Side-chain swaps in a nanobody directed at a Bacteroidales AAA family ATPase

The target is an AAA family ATPase from Bacteroidales, with the sequence: MGFYTKVEYHTNEGRIDLVLQTDQYIYIMEFKLNGTAEEALQQIKEKHYALPFEADSRKLLRIGINFSSKTRNIEKWLAED

The starting nanobody, numbered sequentially rather than by an antibody scheme, is: QVQLVESGGGLVQAGGSLRLSCAASGFTTSRTALWWYRQAPGKEREWVAAILVIVGITWYADSVKGRFTISRDNAKNTVYLQMNSLKPEDTAVYYCNVNESPSSTKTVNYWGQGTQVTVSA

This is the structural model for those sequences.
Amino acid sequence: MGFYTKVEYHTNEGRIDLVLQTDQYIYIMEFKLNGTAEEALQQIKEKHYALPFEADSRKLLRIGINFSSKTRNIEKWLAED
Amino acid sequence: QVQLVESGGGLVQAGGSLRLSCAASGFTTSRTALWWYRQAPGKEREWVAAILVIVGITWYADSVKGRFTISRDNAKNTVYLQMNSLKPEDTAVYYCNVNESPSSTKTVNYWGQGTQVTVSA
């Protein structure tokens, strides 16, 4: 199983866009620092990150992750098909 | 019907190793996040390691970084915690906790029964 990673460089604080591809799945991931997982998911939708994959037969999953600098761990995460 | 079972605990000398397992039944872990927590007598439960099972991304508490490794076997619906270079301070009951992702229709926040790890000096 292989992973393909694309890191999108942003000027926005605390965010790294990540696309992971496997044989069966395309994962579109957005990270926030001290924000919300809901905001991360909404950004994936608003910026149309899934559009390049609209004709792909693999399952597409949007993942929003909020990281807490206080705990140095994930505060919350959400996945949406 | 939904069940999490920890195993692999025991007594080990300092410097030794143990591998803990968290086996799930009644649901598929592929769309979950799983945390390992531990609780020593008289102390609050503390987070140790986590895996976002769906993509295999892991995080560790500073106290265990470099010594503990979390991994998954999706075919067996099981997550492992490999604990190396164990110290007496690692003595605790270790729990796995599954946090199901979406807010929509499934609300799963399950804890296993715990497995005792005792590290002798």
């Amino acid at each position: 199983m292989g992973f393909y990673t694309k890191v999108e460089y942003h000027t926005n604080e605390g965010r790294i866009d990540l696309v992971l591809q496997t044989d069966q799945y395309i994962y579109i991931m957005e990270f926030k620092l001290n924000g919300t997982a809901e905001e991360a998911l909404q950004q994936i939708k608003e910026k149309h990150y899934a559009l390049p994959f609209e004709a792909d037969s693999r399952k597409l999953l949007r993942i929003g992750i909020n990281f807490s600098s206080k705990t140095r761990n994930i505060e919350k995460w959400l996945a949406e098909d | 019907q939904v069940q999490l079972v920890e195993s692999g605990g025991g007594l080990v000398q300092a410097g030794g190793s143990l591998r803990l397992s968290c086996a799930a039944s009644g649901f598929t872990t592929s769309r979950t996040a799983l945390w390992w927590y531990r609780q020593a007598p008289g102390k609050e439960r503390e987070w140790v390691a986590a895996i976002l099972v769906i993509v295999g991304i892991t995080w560790y508490a500073d106290s265990v970084k470099g010594r503990f490794t979390i991994s998954r076997d999706n075919a067996k619906n099981t997550v492992y915690l490999q604990m190396n270079s164990l110290k007496p301070e690692d003595t605790a009951v270790y729990y796995c906790n599954v946090n199901e992702s979406p807010s929509s229709t499934k609300t799963v926040n399950y804890w296993g029964q715990g497995t005792q790890v005792t590290v002798s000096a």

All structures and binding effects described here are computed predictions, and none is an experimental measurement.

Trial 1. When it comes to R31S in CDR1 together with I54L in CDR2, predicted binding to the target gets worse. In the starting design, binder R31 forms a salt bridge with target D81, and binder I54 rests against target L61. The variant cannot be placed reliably on the target, so its contacts are unknown. Losing the charge pair is a plausible cost, but the effects of the swaps cannot be separated. The starting sequence remains the working design.

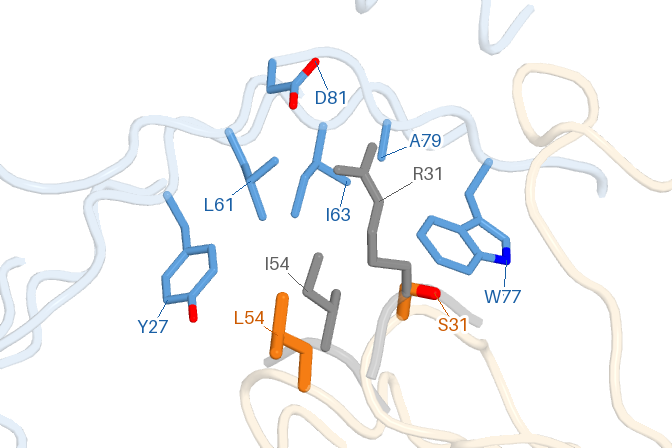
Swaps R31S and I54L near target Y27, L61, I63, W77, A79 and D81, with old side chains in gray, new ones in orange and target residues in blue. Only one of the repeated predictions is pictured each time, with dashes for its possible hydrogen bonds; a bond that most other predictions lack is treated as absent in the text.

Trial 2. With T32Y in CDR1 and I57L in CDR2 in place, the target is predicted to be engaged better than by the working design. Binder position 32 only grazes target W77 as either threonine or tyrosine, and binder L57 lies against target M29 as the isoleucine does. Nearby, binder W59 gains contact with target F67. A subtle resettling of CDR2 may be responsible, though neither swap can be credited alone. Both are carried forward.

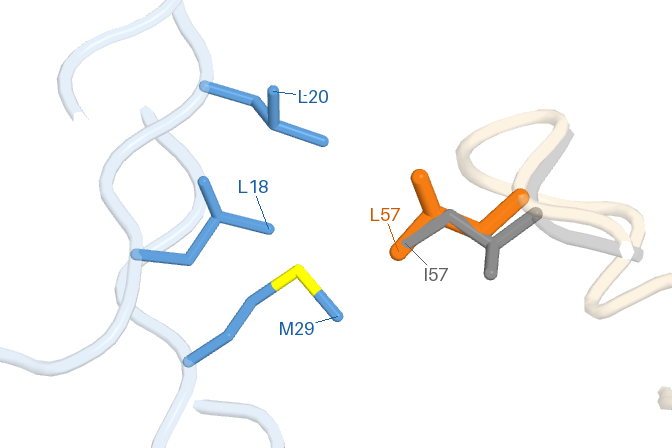
The I57L swap beside target L18, L20 and M29.

Trial 3. A33M, applied to CDR1 of this binder, yields what is predicted to be a tighter binder of the target. Alanine reaches only target W77, whereas methionine extends to target I74 as well. Binder L52 also picks up target I63, and binder N99 gains a backbone hydrogen bond to target W77. The long, flexible, nonpolar side chain probably fills space that a methyl group leaves empty. M33 joins the working design.

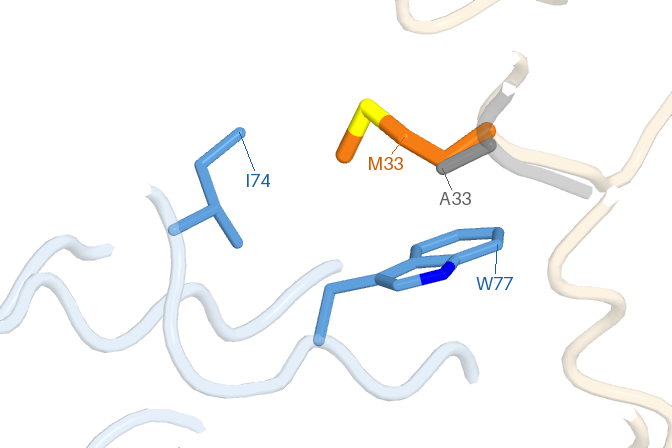
The A33M swap with target I74 and W77.

Trial 4. Under I54F in CDR2 and S101A in CDR3, modelled binding to the target is worse. Binder I54 contacts target Y27, and phenylalanine adds target L61, I63 and W77. Binder S101 sits against target W77 and L78 and hydrogen-bonds to the backbone of target A79, while alanine keeps only a faint contact with that tryptophan. Removal of the serine hydroxyl may outweigh the wider aromatic contact, although this pair alone cannot establish that. Neither swap is kept.

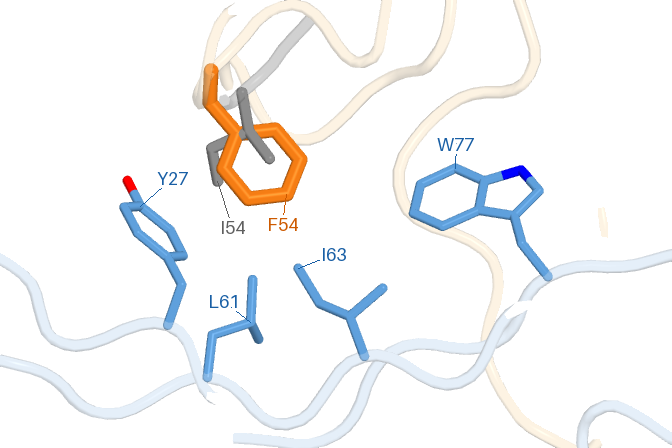
The I54F swap among target Y27, L61, I63 and W77.

Trial 5. Against the working design, K106I in CDR3 is predicted to leave binding essentially unchanged. Lysine and isoleucine both merely brush target L78. The position appears to lie at the margin of the interface, where exchanging a charge for a branched hydrocarbon buries little new surface. The working design keeps K106.

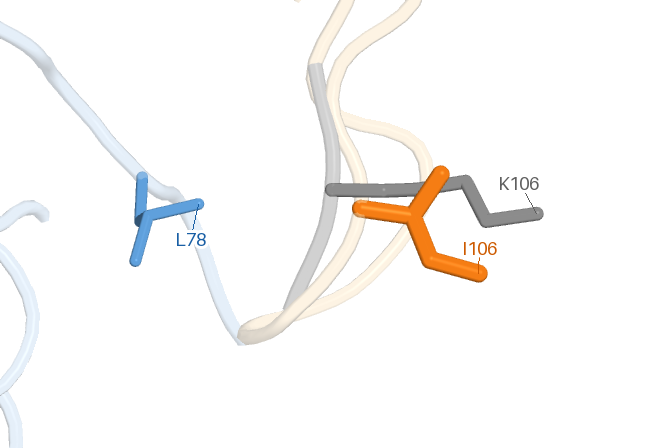
The K106I swap next to target L78.

Trial 6. Under L57S in CDR2, predicted affinity for the target goes down. Leucine fits against target M29, which the shorter serine scarcely reaches. A small polar group is a poor partner for a methionine side chain, so the likely cost is a stretch of nonpolar target surface left uncovered. L57 stays.

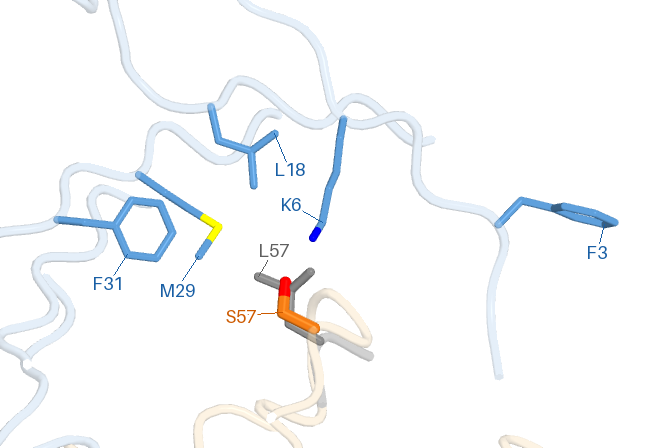
The L57S swap with target F3, K6, L18, M29 and F31.

Trial 7. When it comes to L52I in CDR2, computed binding to the target gets worse. Leucine nestles against target I63 and W77, whereas isoleucine makes only glancing contact with target M29, I65 and W77. The side chains match in size and are similarly hydrophobic, which points to shape as the cause: isoleucine branches closer to the backbone and apparently cannot place its bulk in the same spot. L52 is retained.

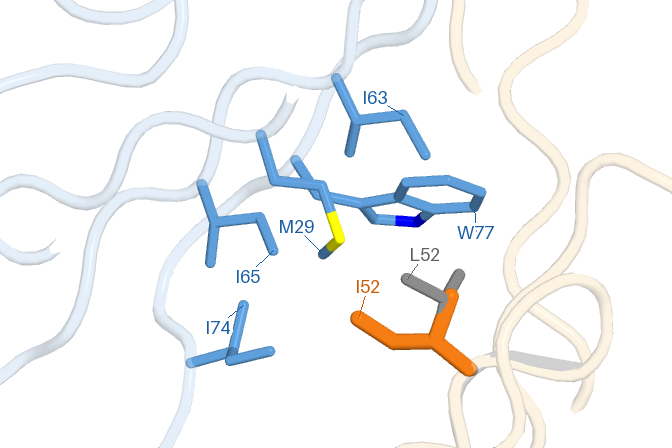
The L52I swap among target M29, I63, I65, I74 and W77.

Trial 8. With N99D in place in CDR3, the target is expected to be engaged about as well as by the working design. Binder N99 hydrogen-bonds to target W77 through both backbone and side chain. Aspartate has only marginal contact there, and binder S104 also loses its contact with target E80. These losses do not explain the level outcome, unless they contribute little net stability to begin with. The swap is not adopted.

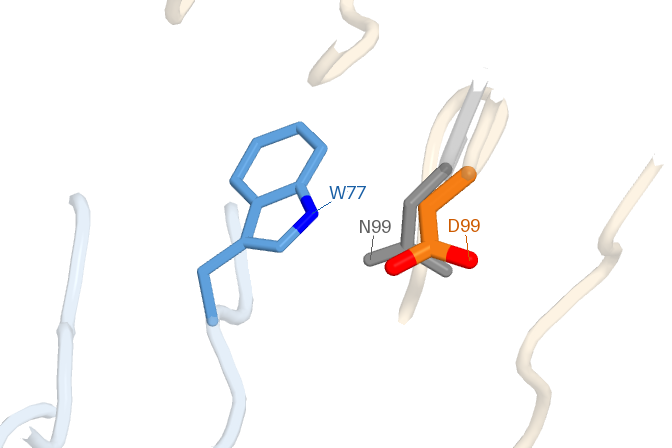
The N99D swap beside target W77.

Trial 9. N99M, applied to the same position, yields a tighter binder of the target in the prediction. Methionine keeps the backbone hydrogen bond to target W77 and trades the side-chain bond for close contact with target K76 and W77. Binder T107 now meets target K76 as well, and in the binder framework, Y37 gains a hydrogen bond to target N73 while W47 reaches target R72. The target's indole ring and the hydrocarbon stem of its lysine seem to suit a nonpolar neighbour better than an amide or a carboxylate. M99 enters the working design.

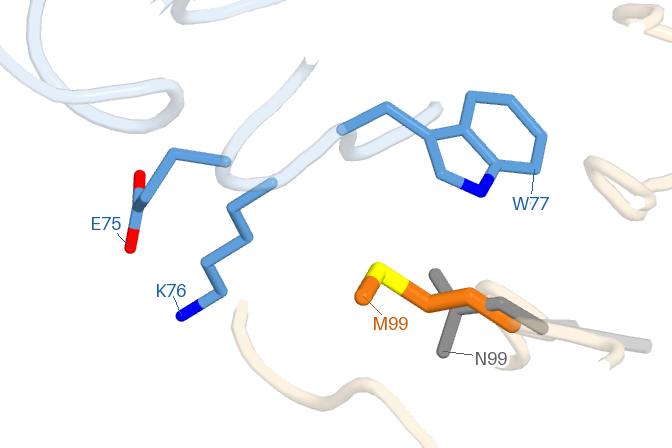
The N99M swap alongside target E75, K76 and W77.

Trial 10. Under R31K in CDR1, predicted binding to the target is far worse. Lysine preserves the contact with target L61 but lacks the salt bridge to target D81. Binder M99 and T107 also lose contact with target K76 and L78, respectively, although binder W47 gains a hydrogen bond to the backbone of target R72. Positive charge alone appears insufficient, and the longer reach and broad guanidinium group of arginine may be needed to meet the aspartate. R31 stays.

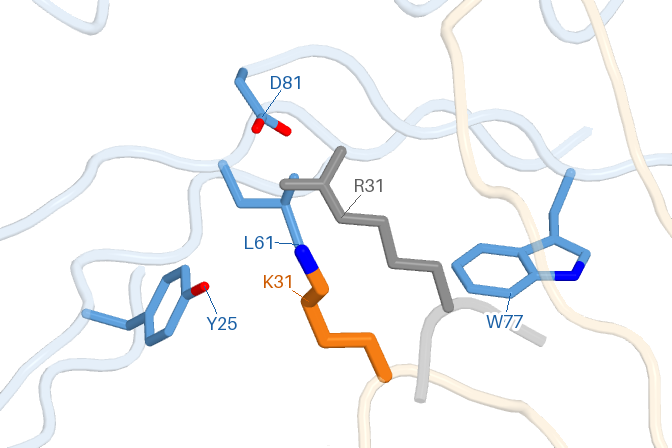
The R31K swap with target Y25, L61, W77 and D81.

Trial 11. Against the working design, S104L in CDR3 is predicted to leave the nanobody a poorer binder. Serine touches target E80 and shares a main-chain hydrogen bond with target A79. Leucine contacts target L41, L78 and E80, but that bond disappears. Binder S101 also loses its hold on target L78 and A79, and binder M99 leaves target K76. New contacts from binder W47 to target R72 and from binder W59 to target I65 do not compensate. The bulkier residue probably shifts CDR3 out of alignment with the target strand, and it is not kept.

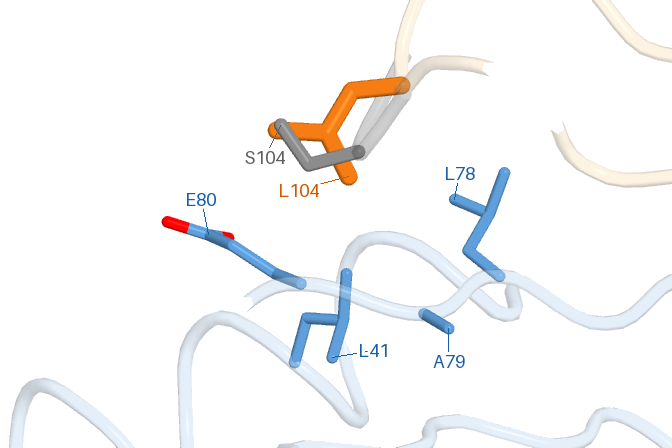
The S104L swap near target L41, L78, A79 and E80.

Trial 12. Under W35H in CDR1 and K106L in CDR3, computed affinity for the target goes up. Histidine retains the tryptophan's contact with target I74 but not its hydrogen bond to target N73, and binder L106, like the lysine, only skims target L78. Elsewhere, binder W59 gains target I65, binder M99 gains target E75, and binder W47 releases target R72. Binder T107 exchanges contact with target L78 for a hydrogen bond to the backbone of target W77. A smaller ring at position 35 may let its neighbours settle closer, a reading consistent with the neutral K106I, but neither swap is isolated. Both are carried forward.

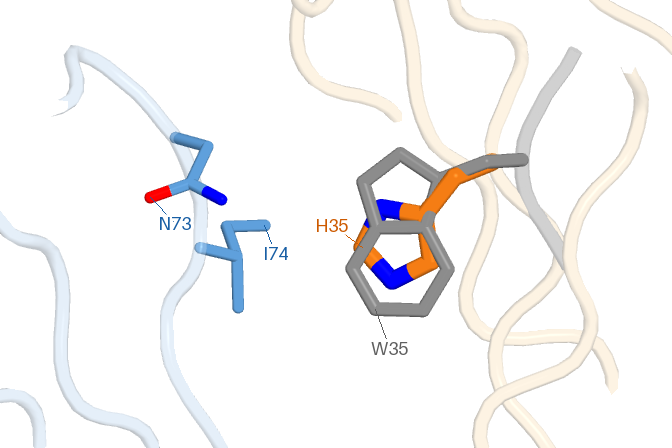
The W35H swap beside target N73 and I74.

Trial 13. When it comes to I54F on its own, predicted binding to the target stays about where it was. Phenylalanine again extends the contact from target Y27 to target L61, I63 and W77, and binder W47 gains target F67. However, binder D62 loses its salt bridge with target R72, and binder M99 loses target E75, so gains and losses may cancel. The result points toward S101A as the liability in trial 4, although the surrounding sequence has changed since then. The working design keeps I54.

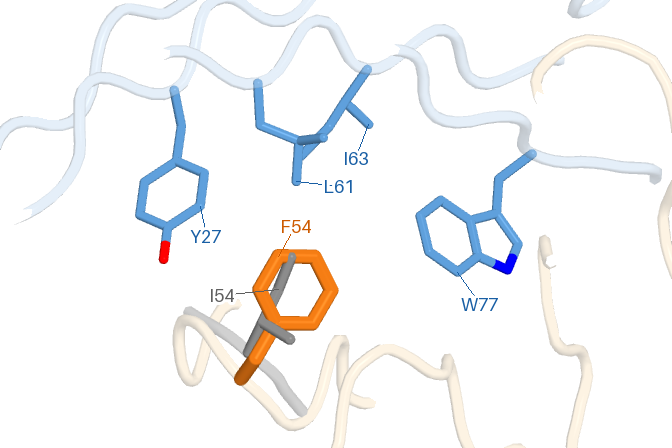
The I54F swap with target Y27, L61, I63 and W77.

Trial 14. With H35Y in place in CDR1, the target is predicted to be engaged less well than by the working design. Histidine touches target I74, while tyrosine also contacts target N73 and hydrogen-bonds to the backbone of target I74. Binder W47 gains interactions with target R72 and N73. In CDR3, however, binder M99 loses target E75, and binder T107 loses its bond to the backbone of target W77. Both interactions are also absent with tryptophan at position 35, suggesting that a large ring here gains local contact at the expense of CDR3. H35 stays.

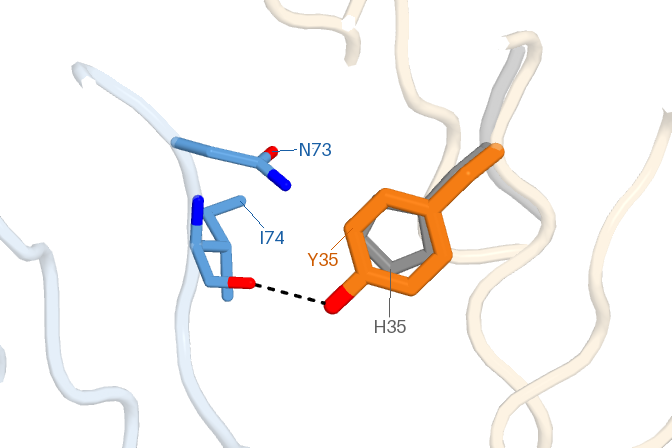
The H35Y swap next to target N73 and I74.

Trial 15. L57F in CDR2 and S101M in CDR3, applied together, yield what is predicted to be a far looser binder of the target. Binder L57 lies against target L20 and M29, whereas phenylalanine meets target L18 instead. Binder M101 contacts target W77, L78 and A79, but has no hydroxyl to bond to the target backbone as serine does. The salt bridge between binder D62 and target R72 is lost, as are the contacts of binder M99 with target E75 and K76. Added bulk may displace the binder broadly, though the blame cannot be divided between the swaps. Neither is kept.

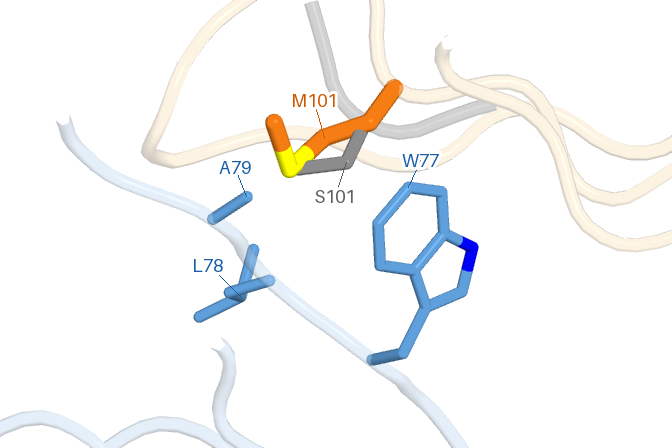
The S101M swap alongside target W77, L78 and A79.

Trial 16. Under T107W in CDR3, modelled binding to the target is worse. Threonine rests on target K76 and hydrogen-bonds to the backbone of target W77. Tryptophan touches both residues but forms no such bond, and binder M99 loses target E75 and K76. The indole probably crowds a stretch of strand that the methionine already covers. T107 is retained.

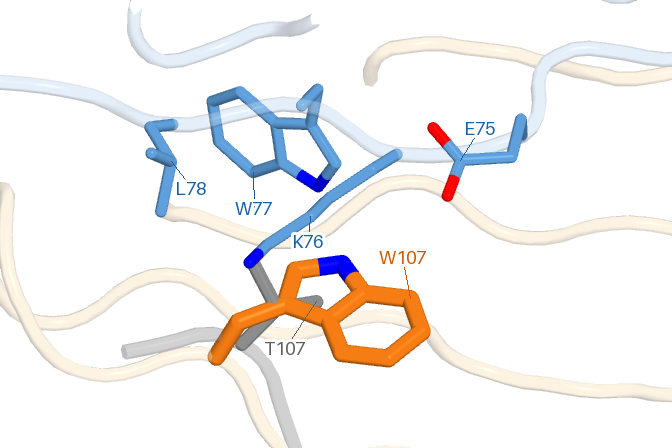
The T107W swap with target E75, K76, W77 and L78.

Trial 17. Against the working design, M33R in CDR1 is predicted to leave the nanobody a far poorer binder. Methionine here lies among target I65, I74 and W77. The arginine variant gives no dependable model of the complex, so its contacts cannot be described. A reasonable inference is that this nonpolar patch welcomes a long side chain but cannot repay the cost of stripping water from a charged one. M33 stays.

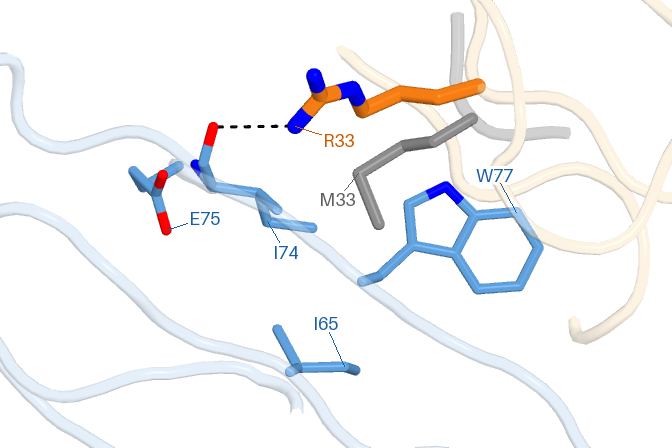
The M33R swap among target I65, I74, E75 and W77.

Trial 18. Under M99N, which restores the starting residue in CDR3, expected affinity for the target goes down. Asparagine keeps the backbone hydrogen bond to target W77 and recovers its side-chain bond, but gives up methionine's packing along target E75, K76 and W77. Binder T107 loses its bond to the target backbone, while binder W47 gains a hydrogen bond to target N73. In agreement with trial 9, nonpolar coverage seems to be worth more here than an extra polar bond. M99 is retained.

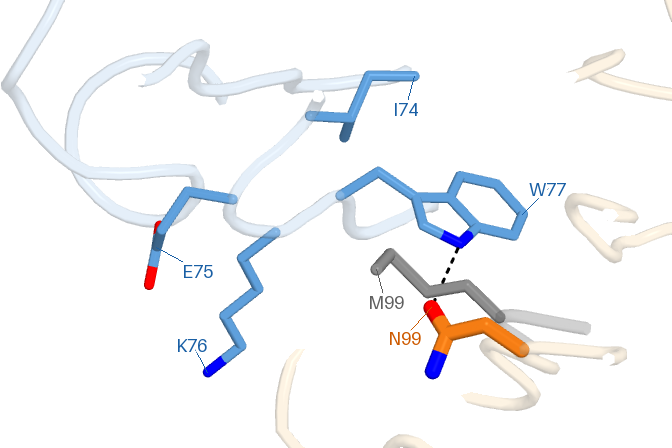
The M99N swap beside target I74, E75, K76 and W77.

Trial 19. When it comes to R31D in CDR1, predicted binding to the target gets worse. Aspartate loses both the contact with target L61 and the salt bridge with target D81, and only grazes target W77. Binder D62 also parts from target R72, and binder S104 loses its main-chain bond with target A79. Loss of the bridge to target D81 is a cause consistent with every replacement of R31, but the contacts do not explain why reversing the charge costs less than lysine does in an earlier working design. R31 stays.

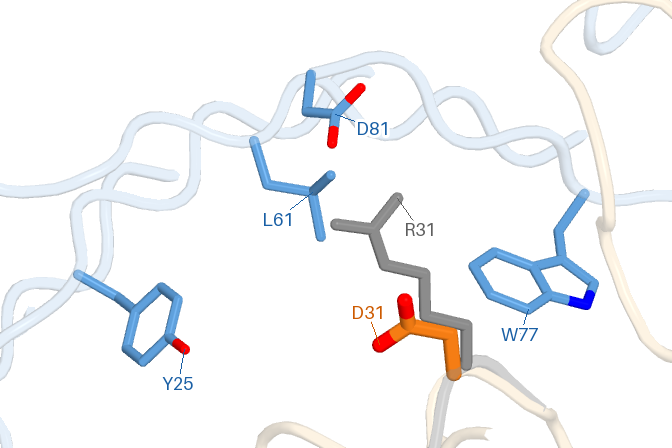
The R31D swap near target Y25, L61, W77 and D81.

The best design overall is the working design established in trial 12, which carries T32Y, A33M, W35H, I57L, N99M and K106L. It is predicted to bind far better than the starting nanobody, and its interface is modelled with moderate confidence.

Its sequence is: QVQLVESGGGLVQAGGSLRLSCAASGFTTSRYMLHWYRQAPGKEREWVAAILVIVGLTWYADSVKGRFTISRDNAKNTVYLQMNSLKPEDTAVYYCNVMESPSSTLTVNYWGQGTQVTVSA

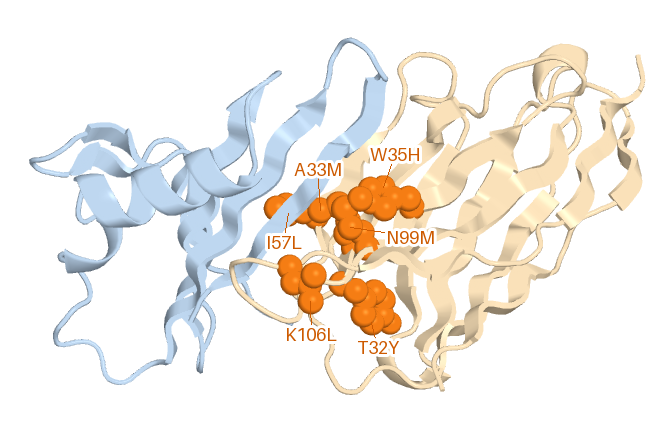
The whole final complex, with the target in pale blue, the binder in pale orange and the side chains that differ from the start as orange spheres.

The predictions favor a binder that covers the target's nonpolar strand surface with well-fitted hydrophobic side chains. The clearest gains come from methionine at binder position 33, against target I65, I74 and W77, and at binder position 99, along target E75 to W77. In CDR2, leucine is favored at position 52, facing target I63 and W77, and at position 57, facing target L20 and M29. Binder V55 and W59 extend this cover, although neither is varied. Binder position 54 accepts isoleucine or phenylalanine, and position 35 does better with the compact histidine than with tyrosine. Binder positions 32 and 106 make little direct contact.

Around this core, the predictions favor specific polar partners. Binder position 31 calls for arginine to pair with target D81, and the small CDR3 residues S101, S104 and T107 keep the loop hydrogen-bonded to the target backbone at W77 and A79. The binder framework also takes part, with Y37 and W47 at target N73 and D62 at target R72. The changes to avoid are replacing binder R31, even with lysine, placing a charge at position 33, moving the branch point at position 52, shrinking position 57 to a polar residue, and adding bulk in CDR3 at the cost of hydrogen bonds to the target backbone.